# Fitting a helical minibinder to hemolysin XhlA

The starting design was an 83-residue minibinder, two helices joined by a loop, and its target was hemolysin XhlA from Eubacteriales. Every structure and binding effect described here was computed, not measured.

Target sequence: MTDEEIAVKLTVLEQETKSAKHRLDDLEVQNQAIQDLALSVRELTINMTRMMEEQEKQGQDIDTLKAVPGKNWGAVKKALFNAFLGSLGTAVGAALLWLLKQS

Starting binder sequence: SPEEERRILEEAREALEALASSLREAIRNGRRYVREVEKAERASGGDPSLRRDAEGGKRNVREAEEDLRRAEALLRRNAELAA

A model of the two together, with the target as the first chain:
């Protein structure tokens, strides 16, 4: 093997090593960013769960507003509040399923 | 593995889109609740109990709007990671 052949092989190996290192660095950065995304989804889910618990307490008080004249207020108010609460539950459920898949 | 990361990001996108869609529905319902309570408050001549209910509903809507903004930001971040 000549000195010229060795020099070419070393240059090729050096270029391949740099390329492989860049790909590994990119994968590590992406893996960390995906972990950060999962933490953010978890934090959002916790906040939404707390909001649902607070809303459920408000729902227990809705029946006290029957006194509004000329309107079937209790039924309308209960239906609107239940729709709000149901939508939150669906949102939390979707987030929880994804978080469980990540564990 | 890059294939697993791609799958995780796709599933996250689907979950975040469902979450955002449900939040938009919750906001619509919450705004409607507030409008009906405020209407009842005016008809009652300013009943303090109805005023408190309207204020609570507005807080709930604002919290849901903040959560929606966070979900939309996470969707943008997800798209950046998937590119």
């Amino acid at each position: 093997m000549t000195d010229e052949e060795i020099a070419v092989k070393l240059t090729v190996l050096e270029q391949e090593t740099k390329s492989a290192k860049h790909r590994l660095d990119d994968l590590e950065v992406q893996n960390q960013a995906i972990q950060d995304l999962a933490l953010s989804v978890r934090e959002l889910t916790i906040n939404m769960t707390r909001m649902m618990e607070e809303q459920e307490k408000q729902g227990q008080d809705i029946d006290t507003l029957k006194a509004v004249p000329g309107k079937n207020w209790g039924a309308v108010k209960k239906a609107l509040f239940n729709a709000f609460l149901g939508s939150l539950g669906t949102a939390v459920g979707a987030a929880l399923l994804w978080l469980l898949k990540q564990s | 593995s890059p294939e697993e990361e791609r799958r995780i990001l796709e599933e996250a996108r689907e979950a975040l889109e469902a979450l955002a869609s449900s939040l938009r529905e919750a906001i619509r319902n919450g705004r409607r609740y507030v409008r009906e309570v405020e209407k009842a408050e005016r008809a009652s001549g300013g009943d303090p109990s109805l005023r408190r209910d309207a204020e609570g509903g507005k807080r709930n809507v604002r919290e849901a709007e903040e959560d929606l903004r966070r979900a939309e930001a996470l969707l943008r971040r997800n798209a950046e990671l998937a590119a």

The binder lay along two helical stretches of the target. Its first helix ran from target I34 and W98 at one end, past A91 and F84, to W73 at the other. Its second helix followed target residues Q30 to Q58, covering a largely hydrophobic strip that included L37, V41, L44 and M48.

## 1. A12→M and A64→V

Binder A12, in the first helix, rested against target W98, while A64, in the second, grazed target M51. With the starting design as the baseline, the two substitutions raised predicted affinity, and both were kept.

The new M12 reached target L37, A38 and V41 as well as W98, and V64 met target M51 and F84. Larger nonpolar side chains probably filled space that the alanines had left open, although the trial did not separate their contributions.

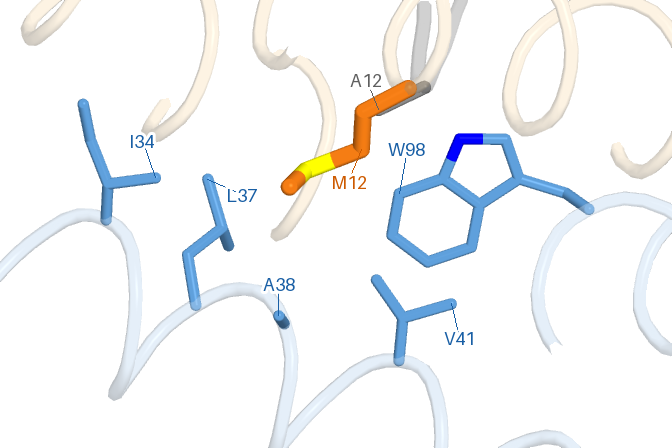
A12→M beside target I34, L37, A38, V41 and W98, with the old side chain in gray, the new one in orange and target residues in blue. The close-ups each come from a single predicted structure, whose polar contacts are dashed; some don't hold up in repeat predictions, and the text doesn't count them.

## 2. D67→F

Binder D67, in the second helix, lay against target L44 and M48. Introducing phenylalanine was predicted to raise binding greatly, and the substitution was carried forward.

The ring settled against target L37, S40, V41 and L44. A carboxylate is costly to bury among nonpolar groups, so exchanging it for an aromatic ring probably removed a penalty while adding hydrophobic contact. The pose also shifted: binder E5 formed a salt bridge with target R23, and binder L9 and M12 moved onto target L27.

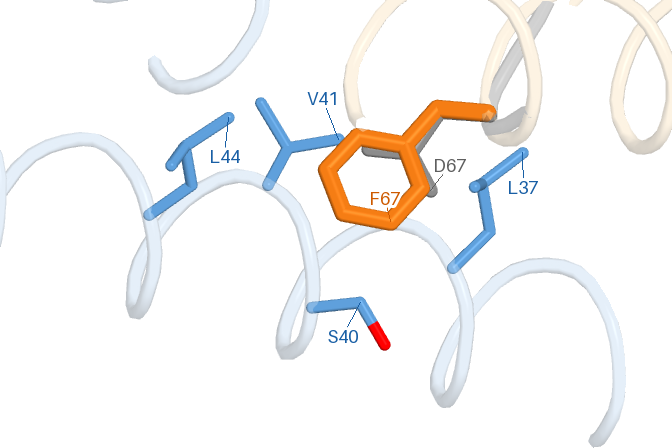
D67→F with target L37, S40, V41 and L44, the old binder superimposed on the new pose.

## 3. N29→I and G57→L

In the first helix, binder N29 touched target A83 and F84 and formed hydrogen bonds to the A83 backbone and to S87. Binder G57, in the second helix, only brushed target F84. What the pair produced was far weaker predicted binding than the best design so far, and it was set aside.

I29 still touched target A83 and F84 but made neither hydrogen bond, L57 found no lasting partner, and the pose shifted. Either the lost polar contacts or the added bulk could have been responsible.

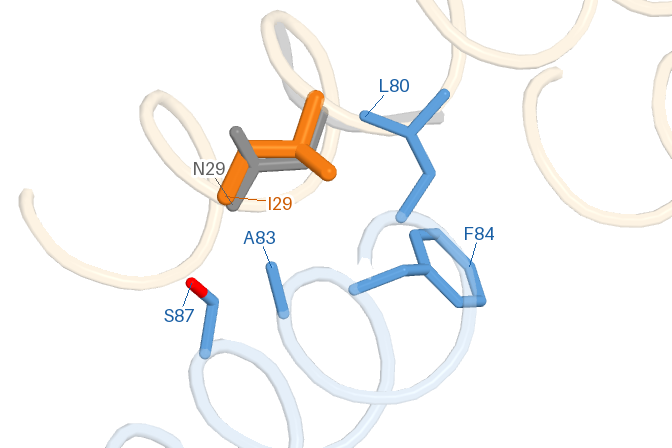
N29→I with target L80, A83, F84 and S87, the old binder superimposed on the new pose.

## 4. G30→E and L74→I

Binder G30, in the first helix, lay just within reach of target F84. L74, in the second, touched target A33 and I34 and had a backbone hydrogen bond with Q30. The variant was expected to bind far more loosely than the best design so far and was dropped.

I74 preserved the leucine's contacts, whereas E30 merely skimmed target F81. A charge placed beside aromatic rings was a plausible cause, though the β-branched isoleucine may also have suited its helix less well.

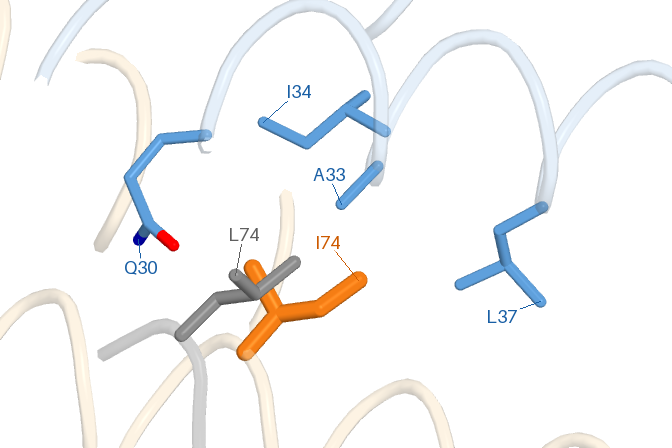
L74→I with target Q30, A33, I34 and L37.

## 5. E5→I and G30→I

Near the binder's amino terminus, E5 lay against target L27 and formed a salt bridge with R23; binder G30 had its marginal contact with target F84. Relative to the best design so far, these substitutions sharply lowered predicted affinity, and neither was kept.

The variant could not be placed reliably on the target, so no contacts explained the result. Loss of the salt bridge and crowding at binder position 30 were both possible.

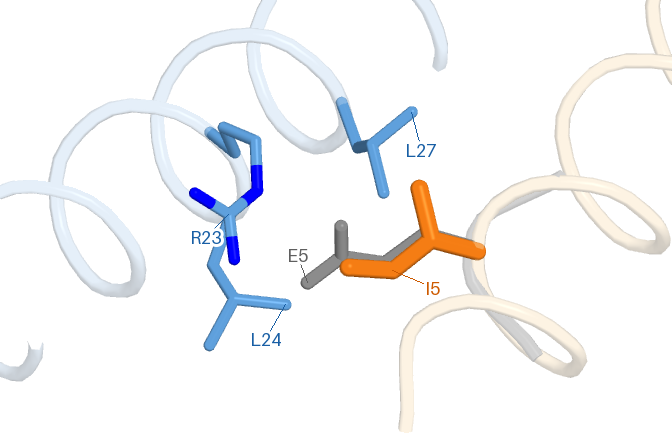
E5→I with target R23, L24 and L27, the variant superimposed on the earlier design's pose.

## 6. N78→H

Binder N78, late in the second helix, formed a hydrogen bond with target Q30. Introducing histidine was predicted to lower binding greatly, so asparagine stayed.

H78 scarcely reached target Q30. Two distant contacts also disappeared, the salt bridge from binder D47 to target K66 and the contact of binder V61 with target F84. The larger ring may have fitted poorly, but these changes did not clearly account for so large a loss.

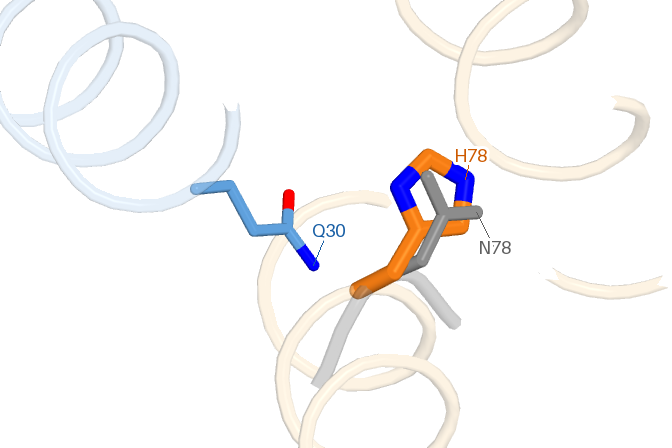
N78→H with target Q30.

## 7. A15→I and N60→T

Binder A15, in the first helix, touched target W98, and N60, in the second, touched target M48 and F84. What the substitutions produced was essentially unaltered predicted binding, and they were not adopted.

I15 added a contact with target A95, and T60 one with target L44. Elsewhere, binder M12, L50 and V64 parted from target L27, W73 and F84, respectively, so gains and losses may have cancelled.

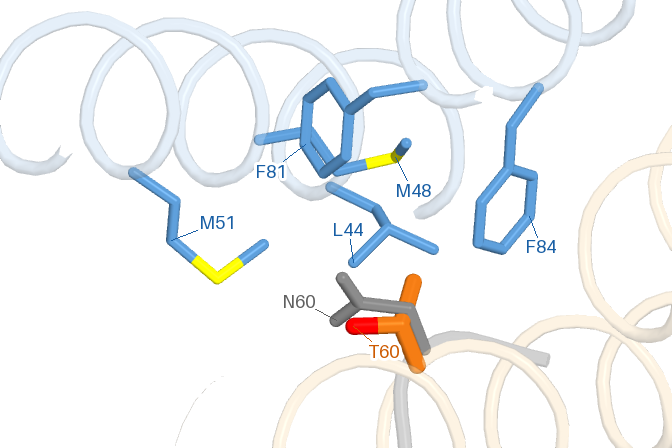
N60→T with target L44, M48, M51, F81 and F84.

## 8. N29→Q and G30→M

Binder N29 held its hydrogen bonds to target A83 and S87, and the adjacent G30 grazed target F84. With both replaced, the binder was modelled as far looser than the best design so far, which was retained.

In a shifted pose, Q29 touched target A75 without the former hydrogen bonds, M30 met target M48 and V76, and binder M12 and A15 left target W98. Together with the earlier trials, this suggested that the middle of the first helix needed short side chains, although neither position had been changed alone.

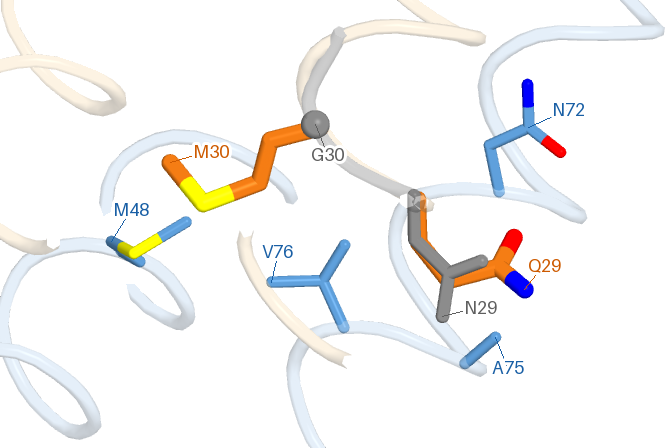
N29→Q and G30→M with target M48, N72, A75 and V76, the old binder superimposed on the new pose.

## 9. E36→P

Binder E36, in the later part of the first helix, lay against target W73 and L80. Compared with the best design so far, proline kept predicted affinity near baseline, and it was not taken forward.

P36 retained the contact with target W73, but binder positions 32 and 36 both lost target L80. Proline usually destabilizes a helix, and the contacts did not explain why it was tolerated here.

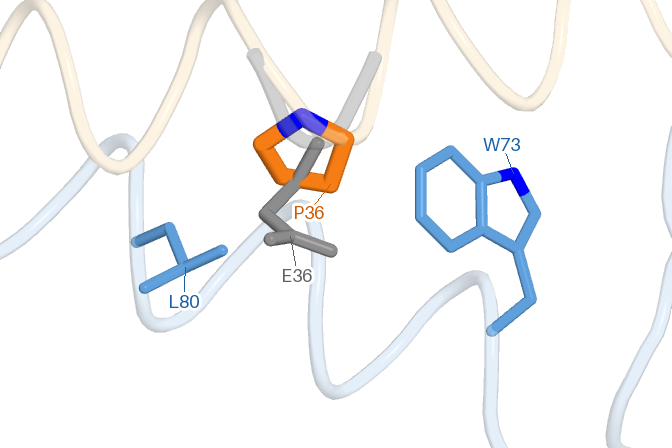
E36→P with target W73 and L80.

## 10. R32→N and D47→M

Binder R32, in the first helix, rested on target L80, and D47, in the loop, formed a salt bridge with target K66. Introducing both substitutions was predicted to leave binding about the same, and the best design so far stood.

N32 hardly reached target L80, and M47 moved to target T64. Binder E36 gained a salt bridge with target K71, while binder D53 came near the like charge of target D61. The loop's original salt bridge appeared to be replaceable.

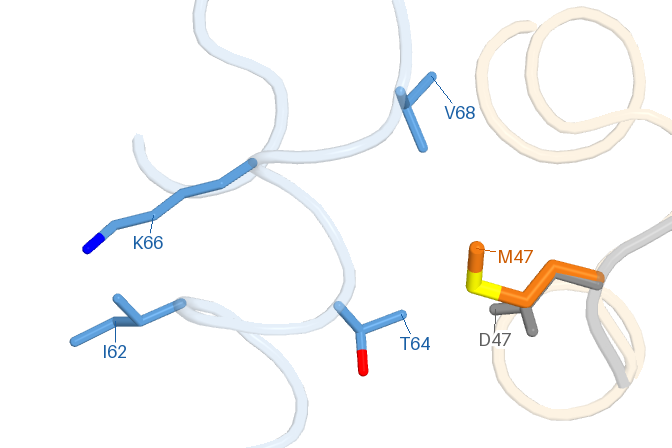
D47→M with target I62, T64, K66 and V68.

## 11. E11→N and M12→N

In the first helix, binder E11 brushed target W98, while M12 lay among target L27, Q30, N31, I34 and W98. What the two asparagines produced was tighter predicted binding, and both entered the best design so far.

N12 formed hydrogen bonds with target Q30, N31 and W98 and still touched I34. N11 made only glancing contact with target W98 and K101. Since the shift in trial 2, binder position 12 had faced two target amides as well as the indole, and a small amide probably satisfied these groups better than methionine could.

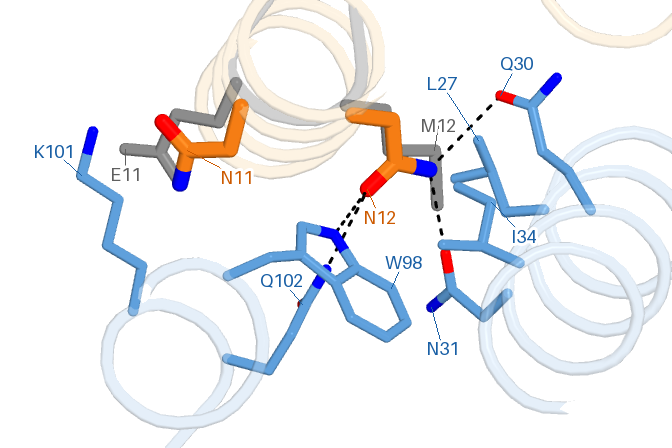
M12→N and E11→N with target L27, Q30, N31, I34, W98, K101 and Q102.

## 12. A26→L and Y33→V

In the first helix, binder A26 sat against target F84, S87 and L88, and Y33 against target L80 and F81. With the best design so far as the baseline, the pair lowered predicted affinity greatly and was discarded.

No dependable pose emerged from which to read contacts. Leucine may have overfilled a site suited to alanine, or valine may have covered too little of the surface beneath the tyrosine ring.

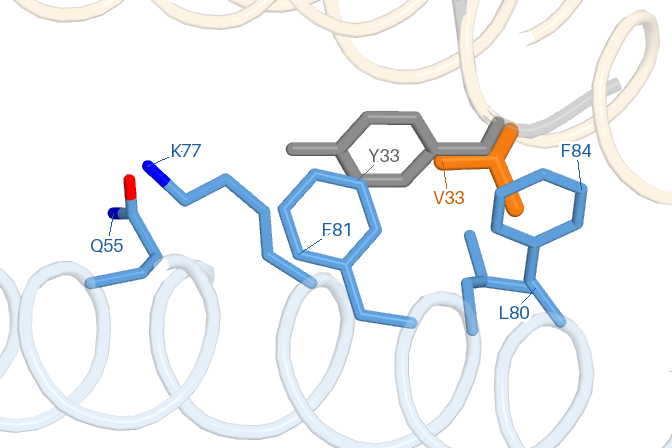
Y33→V with target Q55, K77, L80, F81 and F84.

## 13. N11→E and A15→I

Binder N11 skimmed target W98 and K101, and binder A15 rested on that same tryptophan. Restoring the glutamate and introducing isoleucine was predicted to leave binding intact, and the variant was not kept.

E11 grazed target W98, and I15 spread across target I34, A94, A95 and W98. However, binder N12 lost its hydrogen bond to target Q30, and binder E14 its salt bridge with target K101. The result pointed to N12 as the main source of the gain in trial 11, although I15 could have masked a cost of the reversal.

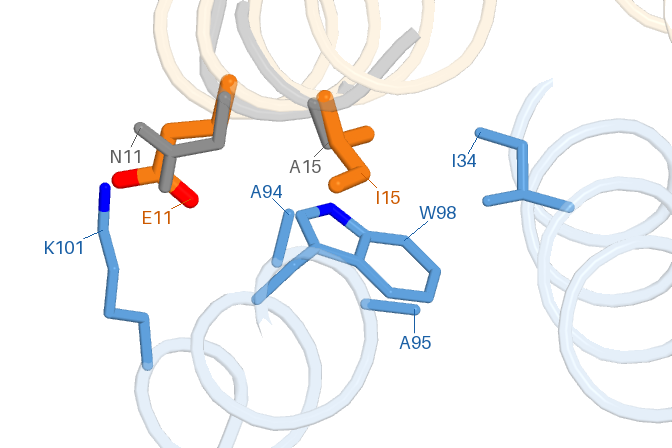
A15→I and N11→E with target I34, A94, A95, W98 and K101.

## 14. L19→I and G57→Q

Binder L19, in the first helix, bridged target L37 and A91, while G57 lay at the edge of target F84. The variant was expected to bind on a par with the best design so far, which remained in place.

I19 touched target A95 instead, and Q57 lightly met target M48, F81 and F84. Binder position 57 could apparently accept a longer side chain, which made N29→I the more likely cause of the loss in trial 3 without proving it.

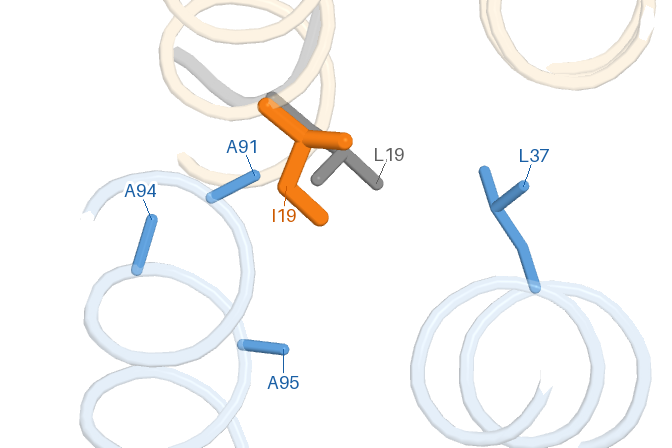
L19→I with target L37, A91, A94 and A95.

## 15. Y33→K

Binder Y33 covered target L80 and F81. Against the best design so far, lysine lowered predicted affinity, and tyrosine was retained.

K33 touched the same two residues, so the difference probably lay in the quality of the contact. A flexible, charged chain offers less nonpolar surface than a ring, and nearby target K77 may have disfavored another positive charge.

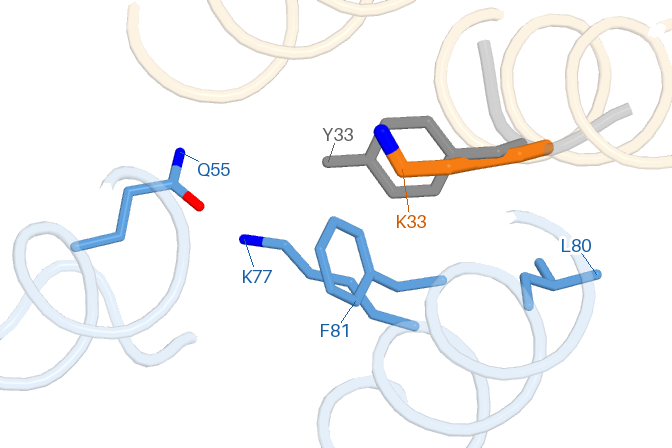
Y33→K with target Q55, K77, L80 and F81.

## 16. N78→S

Binder N78 still formed its hydrogen bond with target Q30. Introducing serine was predicted to leave binding much as it was, and the substitution was not adopted.

Like histidine in trial 6, S78 lost the bond and only brushed target Q30. The bond itself therefore seemed dispensable, and histidine's size or shape was the likelier problem, though the two trials began from slightly different designs.

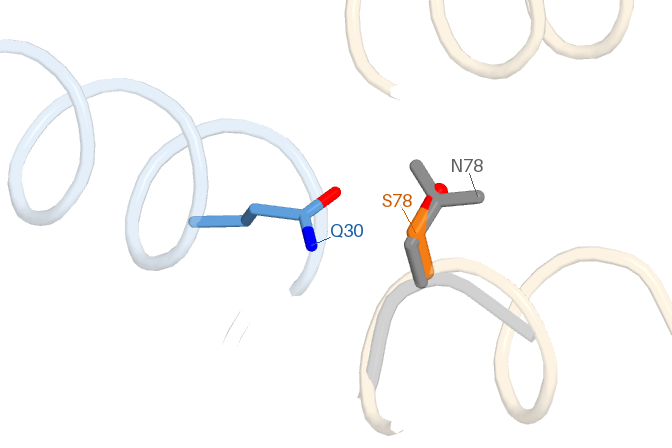
N78→S with target Q30.

## 17. D47→N

In the best design so far, binder loop residue D47 no longer had a persistent target contact. What asparagine produced was essentially unchanged predicted binding, and aspartate stayed.

N47 found no steady partner either. Removing the charge probably mattered little because the residue lay outside the main interface.

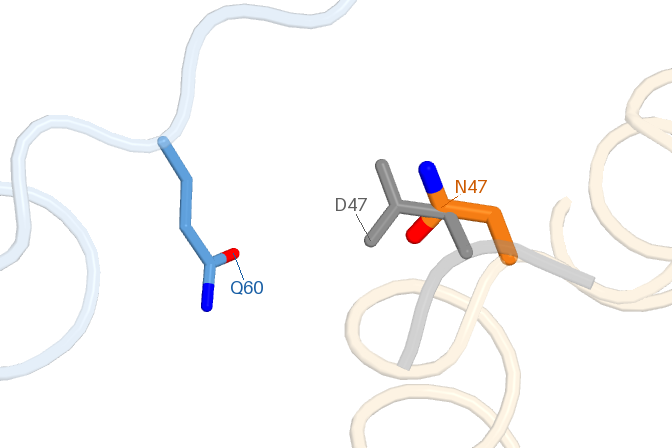
D47→N with target Q60.

## 18. V37→L and A43→K

Toward the end of the first helix, binder V37 touched target W73 and K77, while A43 had no lasting contact. The variant was computed to be about level with the best design so far and was not retained.

L37 of the binder kept the valine's partners, and K43 reached target P69. This peripheral contact apparently added little.

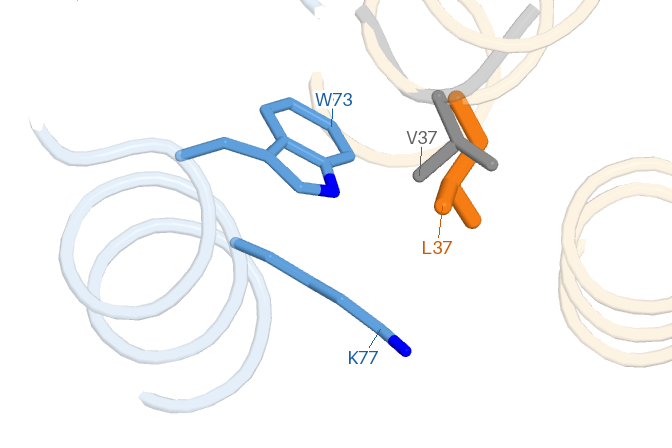
V37→L with target W73 and K77.

## The final design and what the target favored

The best design overall came from trial 11. It carried E11→N, A12→N (by way of methionine), A64→V and D67→F. It was predicted to bind far better than the starting design, and its interface was modelled with confidence.

Final binder sequence: SPEEERRILENNREALEALASSLREAIRNGRRYVREVEKAERASGGDPSLRRDAEGGKRNVREVEEFLRRAEALLRRNAELAA

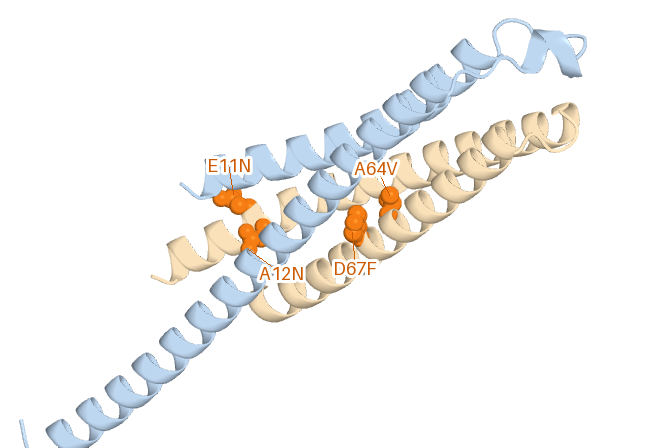
The whole final complex, with the target in pale blue, the binder in pale orange and side chains that differ from the start as orange spheres.

The predictions favored nonpolar side chains over the target's hydrophobic surfaces. The clearest case was phenylalanine at binder position 67, against target L37, V41 and L44. Tyrosine was preferred to lysine at position 33, over target L80 and F81. Valine at 64 sat against target F84 and L88, although its benefit was never isolated.

Where the target offered polar groups, the predictions favored short amides: binder N12 beside target Q30, N31 and W98, and binder N29 beside target S87 and the A83 backbone. They also favored keeping binder A26 and G30 small near target F84. These preferences were inferred from paired substitutions and were correspondingly less certain.

The changes to avoid, by the same predictions, were aspartate at binder position 67, lysine at 33, histidine at 78 and, probably, added bulk at 26, 29 or 30. The substitutions tried at binder positions 15, 19, 32, 36, 37, 43, 47 and 60 left predicted binding about level, even when they added contacts.